How can a small protein grip a surface made mostly of loops, where arginines lie among acidic side chains and water competes for every polar group? That was the problem posed by this site on tRNA pseudouridine synthase C from Verrucomicrobiae. All structures and binding effects described here were computed, and only experiments could confirm them.

Target sequence: MIPPLRILFQDEHLVAIDKPAGMIVHRGRDEDPPEWIAMKRVRDELDREVHVLHRLDRPTSGVLIFALDRKTCALVQQEFEHRRVQKTYLAVVCGITPEQWVCDTPLQKSPEEPPLSALTHFETAMSAPEGSFTADPGLSLSLLKVTPTTGRYHQIRRHLLEADLPIVGDYRYAGRDRSDELGSILGTGSRMLLQAKTLLLKHPYTGEMMNLEAPADPDFCKCFPELAGEALPALG

Starting minibinder, 82 residues: MKPIWLMAEFKSEEDAELFFDIFFKEKKKSRLKDKTIEIDLAPEEGGKWEVEVDFDYDEEKDLEEVKKIFKKAKKIVKKLSQ

The predicted pose of the binder on its target:
């Protein structure tokens, strides 16, 4: 059963949701029902035209914003195109990670296309050292605050793979066996632990900065119980 | 399995959705009918729209078939959008 649509912000021109993991933004597979397509779900619930401004991967959860009319779409698209929109993500990886680092490896969308420039900043927000998980006492985890300045296909996932730090539950890049193992240990099932945590942008009409934030995620709290009832740690 | 991503750009959202429909119609008639293939549609600069066909394959014959279907669907949409 699909969870209820969680609206984080709505006015006459814009709507932002907390996209659940597993929902595709626009279209995906030939038989995805409309309830599993975020744009169509929002359109049907609001009875309004809805315009896609950006996307999240199907397994990625978190903040997703749509325009409710064409003029607003055009104005906000300019903010995305000129990189005036700031995004942060939370990701969970295995191991104890450096305090911070940058990956700028260019990313190729397909074998027939040249690599495009890409840049992702990583910061360790907290760690769970060995001994934190009864089912696997040798397991350690790190919670990463991730700031991409470009938006290439699977960018965060591929840049973390480059660092040999595939995201917990990323079946494509960490593999089935490892992802199943970690999901069982952590109680997170098949969930990929990547969340679009914040989206900061200028409202196209009022000029006010909008700071949209997804609420604490229960699966992240299973890995880091300290997150329950607290604000984003990396904002401290 | 090996991942492949195939990308095309269209003048409009409507053309990208037409690509989606044609692609899956051809897929159903092909050796790929029971394979999972995902097509992401996203806006790009200047009102254009991009499609990204995402497929994990085992056999080279399946790779050849997905490329064939992709090229066919792209050509049909480009002709219809003139």
């Amino acid at each position: 059963m699909i969870p209820p649509l969680r609206i984080l912000f709505q006015d006459e021109h814009l709507v932002a949701i907390d996209k659940p993991a597993g929902m595709i933004v626009h279209r995906g597979r030939d038989e995805d029902p409309p309830e599993w397509i975020a744009m169509k779900r929002v359109r049907d619930e609001l009875d309004r035209e809805v315009h896609v401004l950006h996307r999240l991967d199907r397994p990625t959860s978190g903040v997703l914003i749509f325009a409710l009319d064409r003029k607003t779409c055009a104005l906000v698209q300019q903010e995305f195109e000129h990189r005036r929109v700031q995004k942060t993500y939370l990701a969970v990886v295995c191991g104890i990670t450096p305090e911070q680092w940058v990956c700028d490896t260019p990313l190729q969308k397909s074998p027939e296309e040249p690599p495009l420039s890409a840049l992702t900043h990583f910061e360790t927000a907290m760690s769970a050292p060995e001994g934190s998980f009864t089912a696997d006492p040798g397991l350690s985890l790190s919670l990463l605050k991730v700031t991409p300045t470009t938006g290439r296909y699977h960018q965060i996932r591929r840049h973390l793979l480059e660092a040999d730090l595939p995201i917990v539950g990323d079946y494509r890049y960490a593999g089935r066996d490892r992802s199943d193992e970690l999901g069982s240990i952590l109680g997170t099932g098949s969930r990929m632990l990547l969340q679009a945590k914040t989206l900061l942008l200028k409202h196209p009409y009022t000029g006010e900065m909008m700071n949209l934030e997804a609420p604490a995620d229960p699966d992240f709290c299973k890995c880091f119980p300290e997150l329950a009832g607290e604000a984003l740690p990396a904002l401290g | 399995m090996k991942p492949i991503w195939l990308m095309a750009e269209f003048k409009s959202e409507e053309d990208a959705e037409l690509f989606f429909d044609i692609f899956f119609k051809e897929k159903k008639k092909s050796r790929l009918k029971d394979k999972t293939i995902e097509i992401d549609l996203a806006p790009e600069e200047g009102g254009k729209w991009e499609v990204e066909v995402d497929f994990d394959y085992d056999e080279e014959k399946d790779l050849e078939e997905v490329k064939k279907i992709f090229k066919k669907a792209k050509k049909i949409v480009k002709k219809l959008s003139q």

The binder met the site with its first helix and three strands. Helix 1 lay against the target loop from His26 to Asp30, strand 2 ran past that loop and target Arg55, and strands 1 and 3 faced target Lys109 and Tyr153. Each mutant was made from the best design so far, called the baseline.

## Mutant 1: positions 20 and 21

The p.Phe20Trp/p.Asp21Glu pair, when placed in the starting design, seemed favorable to predicted binding. In helix 1, Phe20 had rested along target residues Arg27 to Asp30. Tryptophan still lay against Arg27 and Asp30 and added a hydrogen bond to the target Gly28 backbone, which a phenyl ring cannot supply. Glu21 preserved the salt bridge to target Arg27. The new bond may have helped, but neither edit was tested alone. Both entered the baseline.

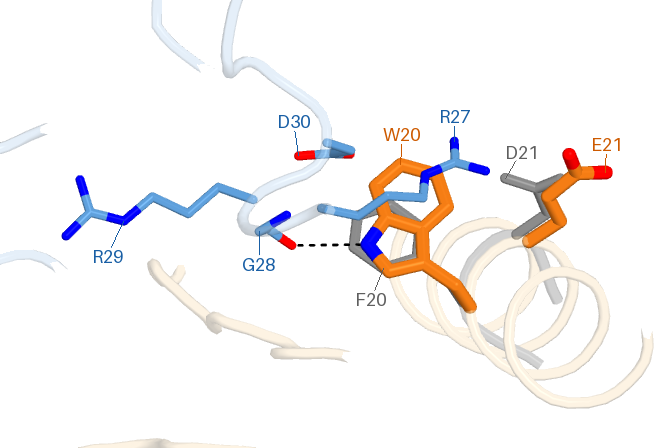
The p.Phe20Trp/p.Asp21Glu edits, with old side chains gray, new ones orange, and target Arg27, Gly28, Arg29 and Asp30 blue. Each close-up shows one of several predicted models, with close polar atoms joined by dashes; a bond that most other predictions lack is treated as absent in the text.

## Mutant 2: position 52

The prediction for p.Glu52Asp was a probable improvement. This strand 3 carboxylate kept its salt bridge to target Arg55 and its contact with target Tyr153, while binder Trp5 shifted from target Ser110 and Pro111 toward Gln108. Aspartate is one methylene shorter, so it may have made the same interactions with less flexibility to surrender. The edit was carried forward.

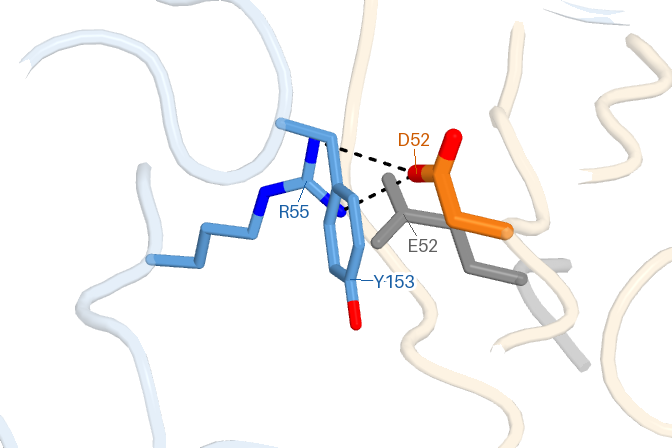
The p.Glu52Asp edit beside target Arg55 and Tyr153.

## Mutant 3: positions 20 and 40

Benchmarked against the baseline, p.Trp20Tyr/p.Asp40Asn ranked lower for predicted binding. Tyrosine hydrogen-bonded to the backbone of target Arg29 and Asp30 but covered less of that loop. On strand 2, neutral Asn40 touched target Ile24 and escaped the like charge of target Asp57, yet gave up the salt bridge to target Arg55. Either loss could have been responsible, and the pair was dropped.

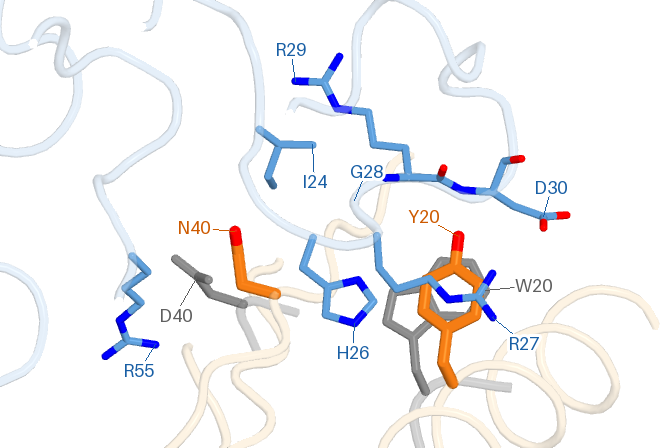
The p.Trp20Tyr/p.Asp40Asn edits with target Ile24, Arg55 and the stretch from His26 to Asp30.

## Mutant 4: position 38

With p.Glu38Ala, the modelled complex seemed far more loosely bound. Glu38, on strand 2, had lain against target Gly28 and bridged two target arginines, Arg29 and Arg58. Alanine only grazed Arg29, and the backbone hydrogen bond between binder Ile39 and target Gly28 also vanished. The glutamate therefore appeared both to pair charges and to hold the strand against the loop. It stayed in the baseline.

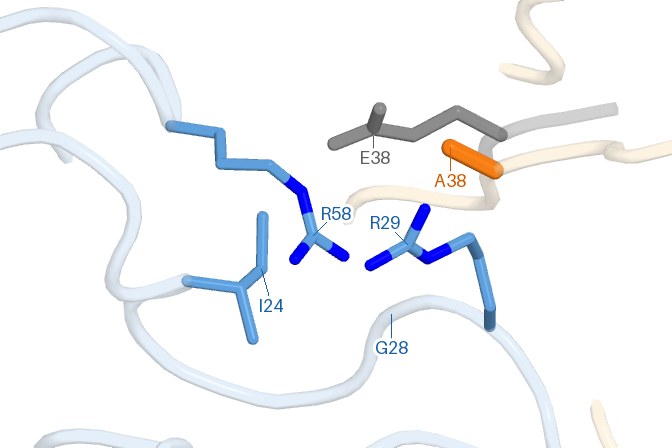
The p.Glu38Ala edit near target Gly28, Arg29 and Arg58.

## Mutant 5: positions 6 and 40

Predicted affinity after p.Leu6Lys/p.Asp40Tyr stood far below that of the baseline. On strand 1, Leu6 had hardly reached the target, whereas lysine formed a salt bridge with target Glu112. Tyr40 leaned on target Ile24 and Arg55, but that arginine lost its salt bridges to both binder Asp40 and Glu50. As in mutant 3, removing charge near Arg55 was a plausible cost, though not an isolated one. Neither edit was kept.

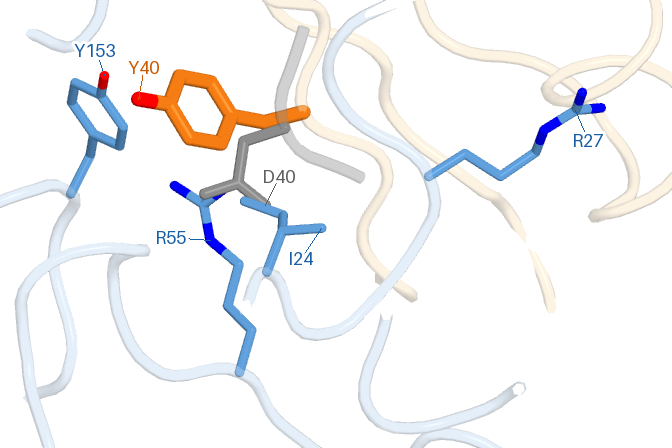
The p.Asp40Tyr edit among target Ile24, Arg27, Arg55 and Tyr153.

## Mutant 6: positions 13 and 38

The p.Glu13Asp/p.Glu38Lys mutant was predicted to bind much less strongly than the baseline. In helix 1, the shorter Asp13 lost the hydrogen bond to target His26. Lys38 still touched target Arg29, but both salt bridges went, as did the backbone bond from binder Ile39. Given the alanine result, the charge reversal at position 38 probably did much of the damage. The baseline stood.

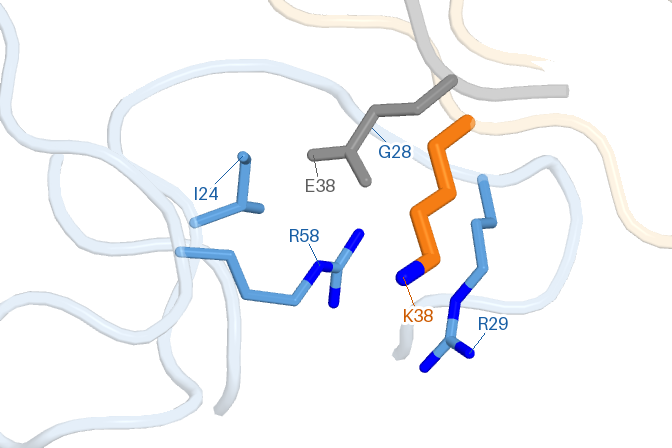
The p.Glu38Lys edit with target Gly28, Arg29 and Arg58.

## Mutant 7: positions 42 and 50

Placed in the baseline, p.Ala42Glu/p.Glu50Gln seemed unfavorable to computed binding. On strand 2, Glu42 added a salt bridge to target Arg55, which alanine had simply touched. On strand 3, Gln50 lost its bridge to that arginine, and so did the unedited Asp52. One new ion pair apparently failed to replace two, suggesting that the placement of the acids mattered. Both edits were discarded.

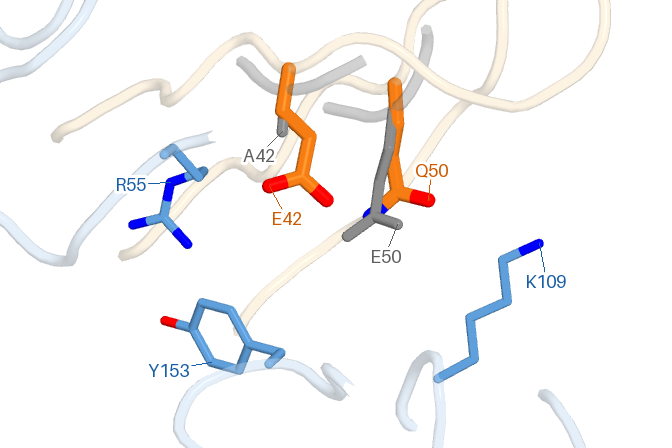
The p.Ala42Glu/p.Glu50Gln edits near target Arg55, Lys109 and Tyr153.

## Mutant 8: positions 24 and 38

For p.Phe24Ala/p.Glu38Arg, the prediction was a probable impairment, and a large one. The edits removed a helix 1 ring that had covered target Arg29 and Asp30, and put a positive charge where glutamate had paired with target Arg29 and Arg58. Repulsion was a reasonable suspect, but the binder could not be placed reliably, so its new contacts remained unknown. The pair was set aside.

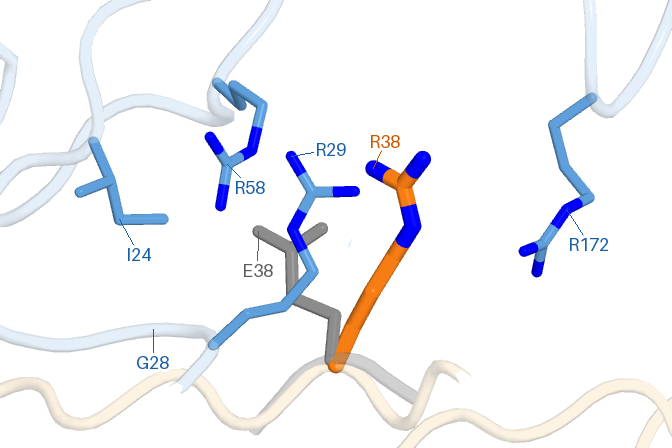
The p.Glu38Arg edit with target Gly28, Arg29, Arg58 and Arg172.

## Mutant 9: positions 20 and 54

Compared with the baseline, p.Trp20Tyr/p.Asp54Gln ranked far lower for predicted binding. Tyr20 hydrogen-bonded to the target backbone from Gly28 to Asp30, though it again covered less of the loop than tryptophan. On strand 3, Gln54 retained the hydrogen bond to target Tyr153 but lost the salt bridge to target Arg172. That ion pair may have mattered, although the tyrosine's share could not be separated. Neither edit survived.

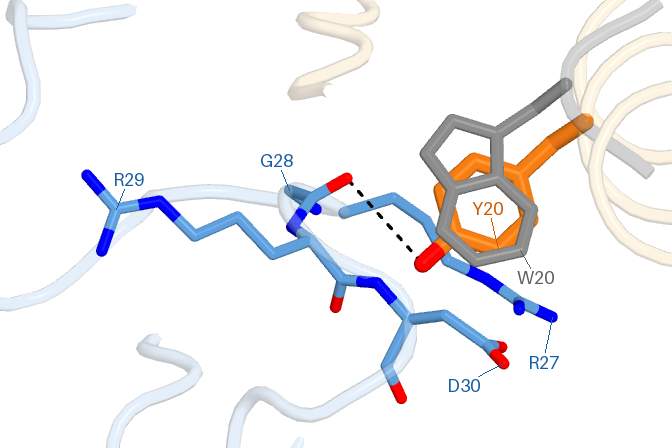
The p.Trp20Tyr edit along target Arg27, Gly28, Arg29 and Asp30.

## Mutant 10: position 45

With p.Glu45His, the modelled complex seemed about as tightly bound as before. Either side chain at this strand 2 position lay against target Glu81. Removing one acid from beside another brought no evident reward, perhaps because water already screened them. Glu45 was retained.

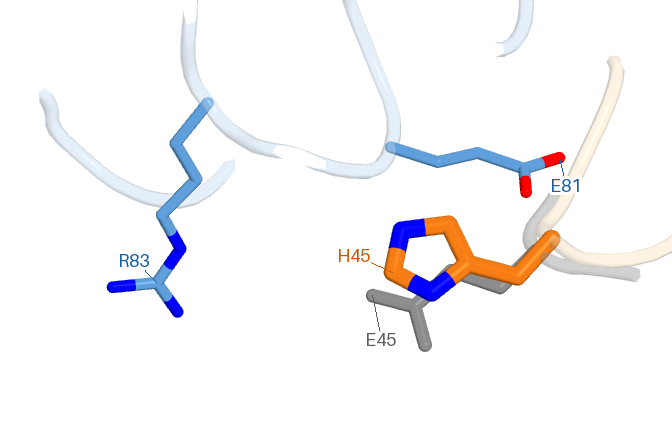
The p.Glu45His edit beside target Glu81 and Arg83.

## Mutant 11: position 5

Computed affinity after p.Trp5His stood above that of the baseline. On strand 1, tryptophan had touched target Leu107, Gln108, Lys109, Tyr153 and Arg158, whereas histidine touched only Tyr153. Among other shifts, binder Pro3, Asp40 and Leu41 gained contacts with target Arg172, Ile24 and Arg27, respectively. The local contacts did not explain the gain, but a smaller, more polar ring may have let the sheet settle better. His5 joined the baseline.

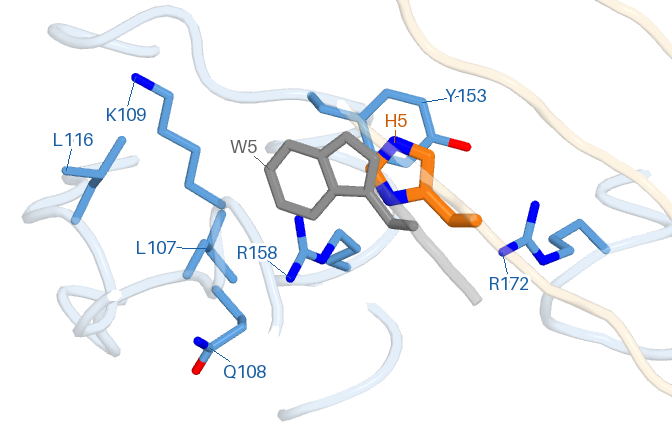
The p.Trp5His edit among target Leu107, Gln108, Lys109, Tyr153 and Arg158.

## Mutant 12: position 28

The p.Lys28Arg mutant was expected to bind about as strongly as the baseline. In helix 1, lysine had only brushed target Asp30, and arginine formed a salt bridge with it. Binder Glu38, however, now lay near the like charge of target Asp32, which may have offset any benefit. The edit was not adopted.

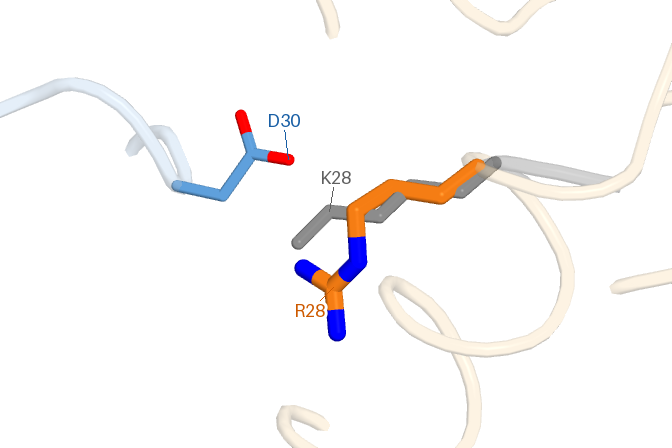
The p.Lys28Arg edit next to target Asp30.

## Mutant 13: position 17

In the baseline, p.Glu17Asp seemed inconsequential for predicted binding. Shortening this helix 1 acid exchanged a hydrogen bond and packing with target His26 for a salt bridge with target Arg27. The two arrangements were apparently of similar worth, and Glu17 remained.

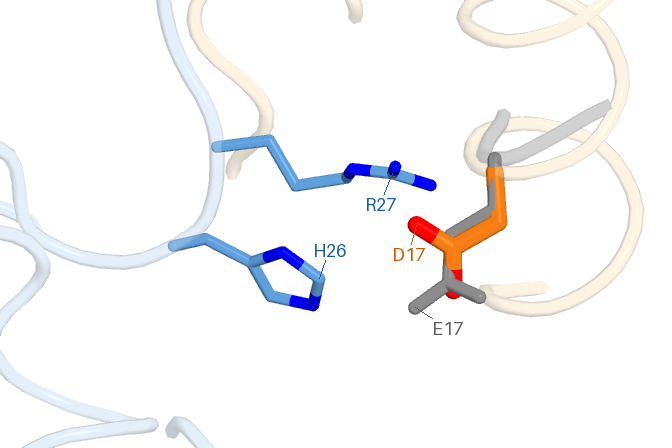
The p.Glu17Asp edit with target His26 and Arg27.

## Mutant 14: position 24

The computed verdict on p.Phe24His was a probable wash. Phenylalanine, in helix 1, had rested on target Arg29 and Asp30. Histidine lost the former contact but kept the latter and hydrogen-bonded to the Asp30 backbone, so a polar bond may have compensated for lost packing. The baseline kept Phe24.

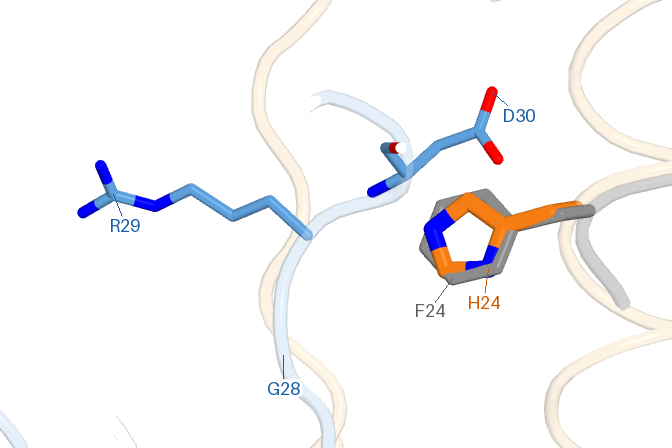
The p.Phe24His edit near target Gly28, Arg29 and Asp30.

## Mutant 15: position 59

Set against the baseline, p.Glu59Asp ranked about equally for predicted binding. Neither acid made lasting contact with the target from this binder loop, and the charge was unchanged, which fitted the lack of effect. Glu59 stayed.

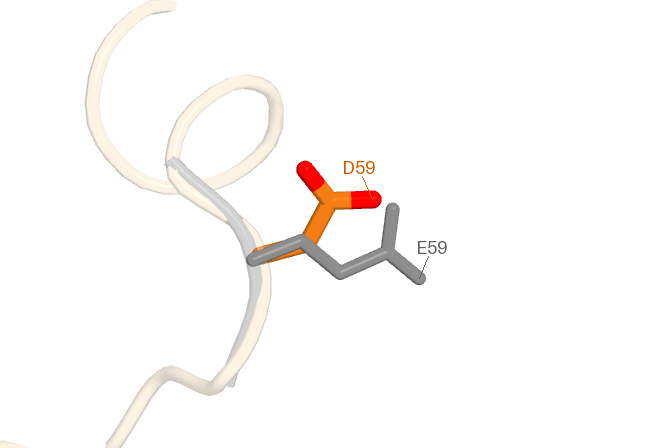
The p.Glu59Asp edit, with no target residue close enough to be drawn.

## Mutant 16: position 7

With p.Met7Ala, the modelled complex seemed just about as tightly bound. Alanine on strand 1 still touched target Lys109, which also gained a salt bridge to binder Glu50. The long methionine side chain thus appeared dispensable, but the edit was not carried forward.

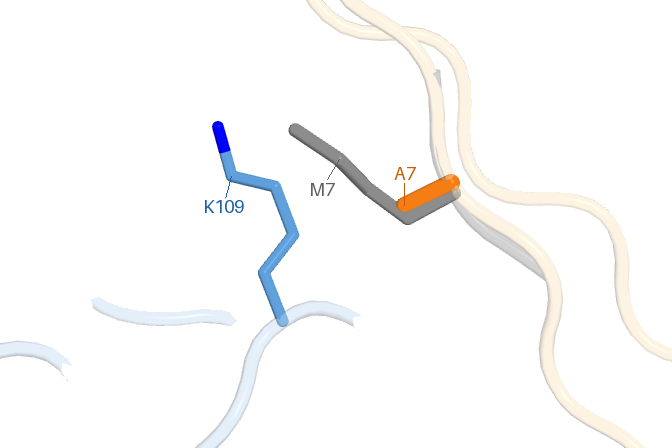
The p.Met7Ala edit beside target Lys109.

## The resulting design

The best design was mutant 11, carrying p.Trp5His/p.Phe20Trp/p.Asp21Glu/p.Glu52Asp. It ranked far above the start for predicted binding, and its interface was modelled with confidence.

Final sequence: MKPIHLMAEFKSEEDAELFWEIFFKEKKKSRLKDKTIEIDLAPEEGGKWEVDVDFDYDEEKDLEEVKKIFKKAKKIVKKLSQ

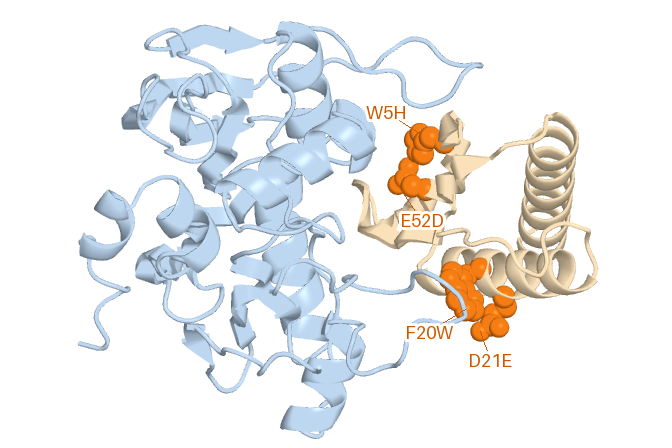
The whole final complex, with the target pale blue, the binder pale orange, and side chains that differ from the start as orange spheres.

## What the predictions favored

Above all, the predictions favored well-placed carboxylates facing the target's arginines. Binder Glu38 was the clearest case, pairing with target Arg29 and Arg58 beside the backbone bond from binder Ile39 to target Gly28. Binder Asp40, Glu50 and Asp52 surrounded target Arg55, with the shorter acid preferred at 52, and binder Asp54 met target Arg172. Support for positions 40, 50 and 54 came only from paired edits.

On helix 1, the favored combination was Trp20 against the target loop with Glu21 reaching target Arg27. On strand 1, histidine was preferred to tryptophan at position 5, despite making fewer contacts. Binder positions 7, 17, 24, 28, 45 and 59 each tolerated the one substitution tried there alone.

The changes to avoid, by these predictions, were removing or reversing the charge at binder position 38 and, less certainly, neutralizing the acids at 40, 50 or 54 or putting tyrosine at 20.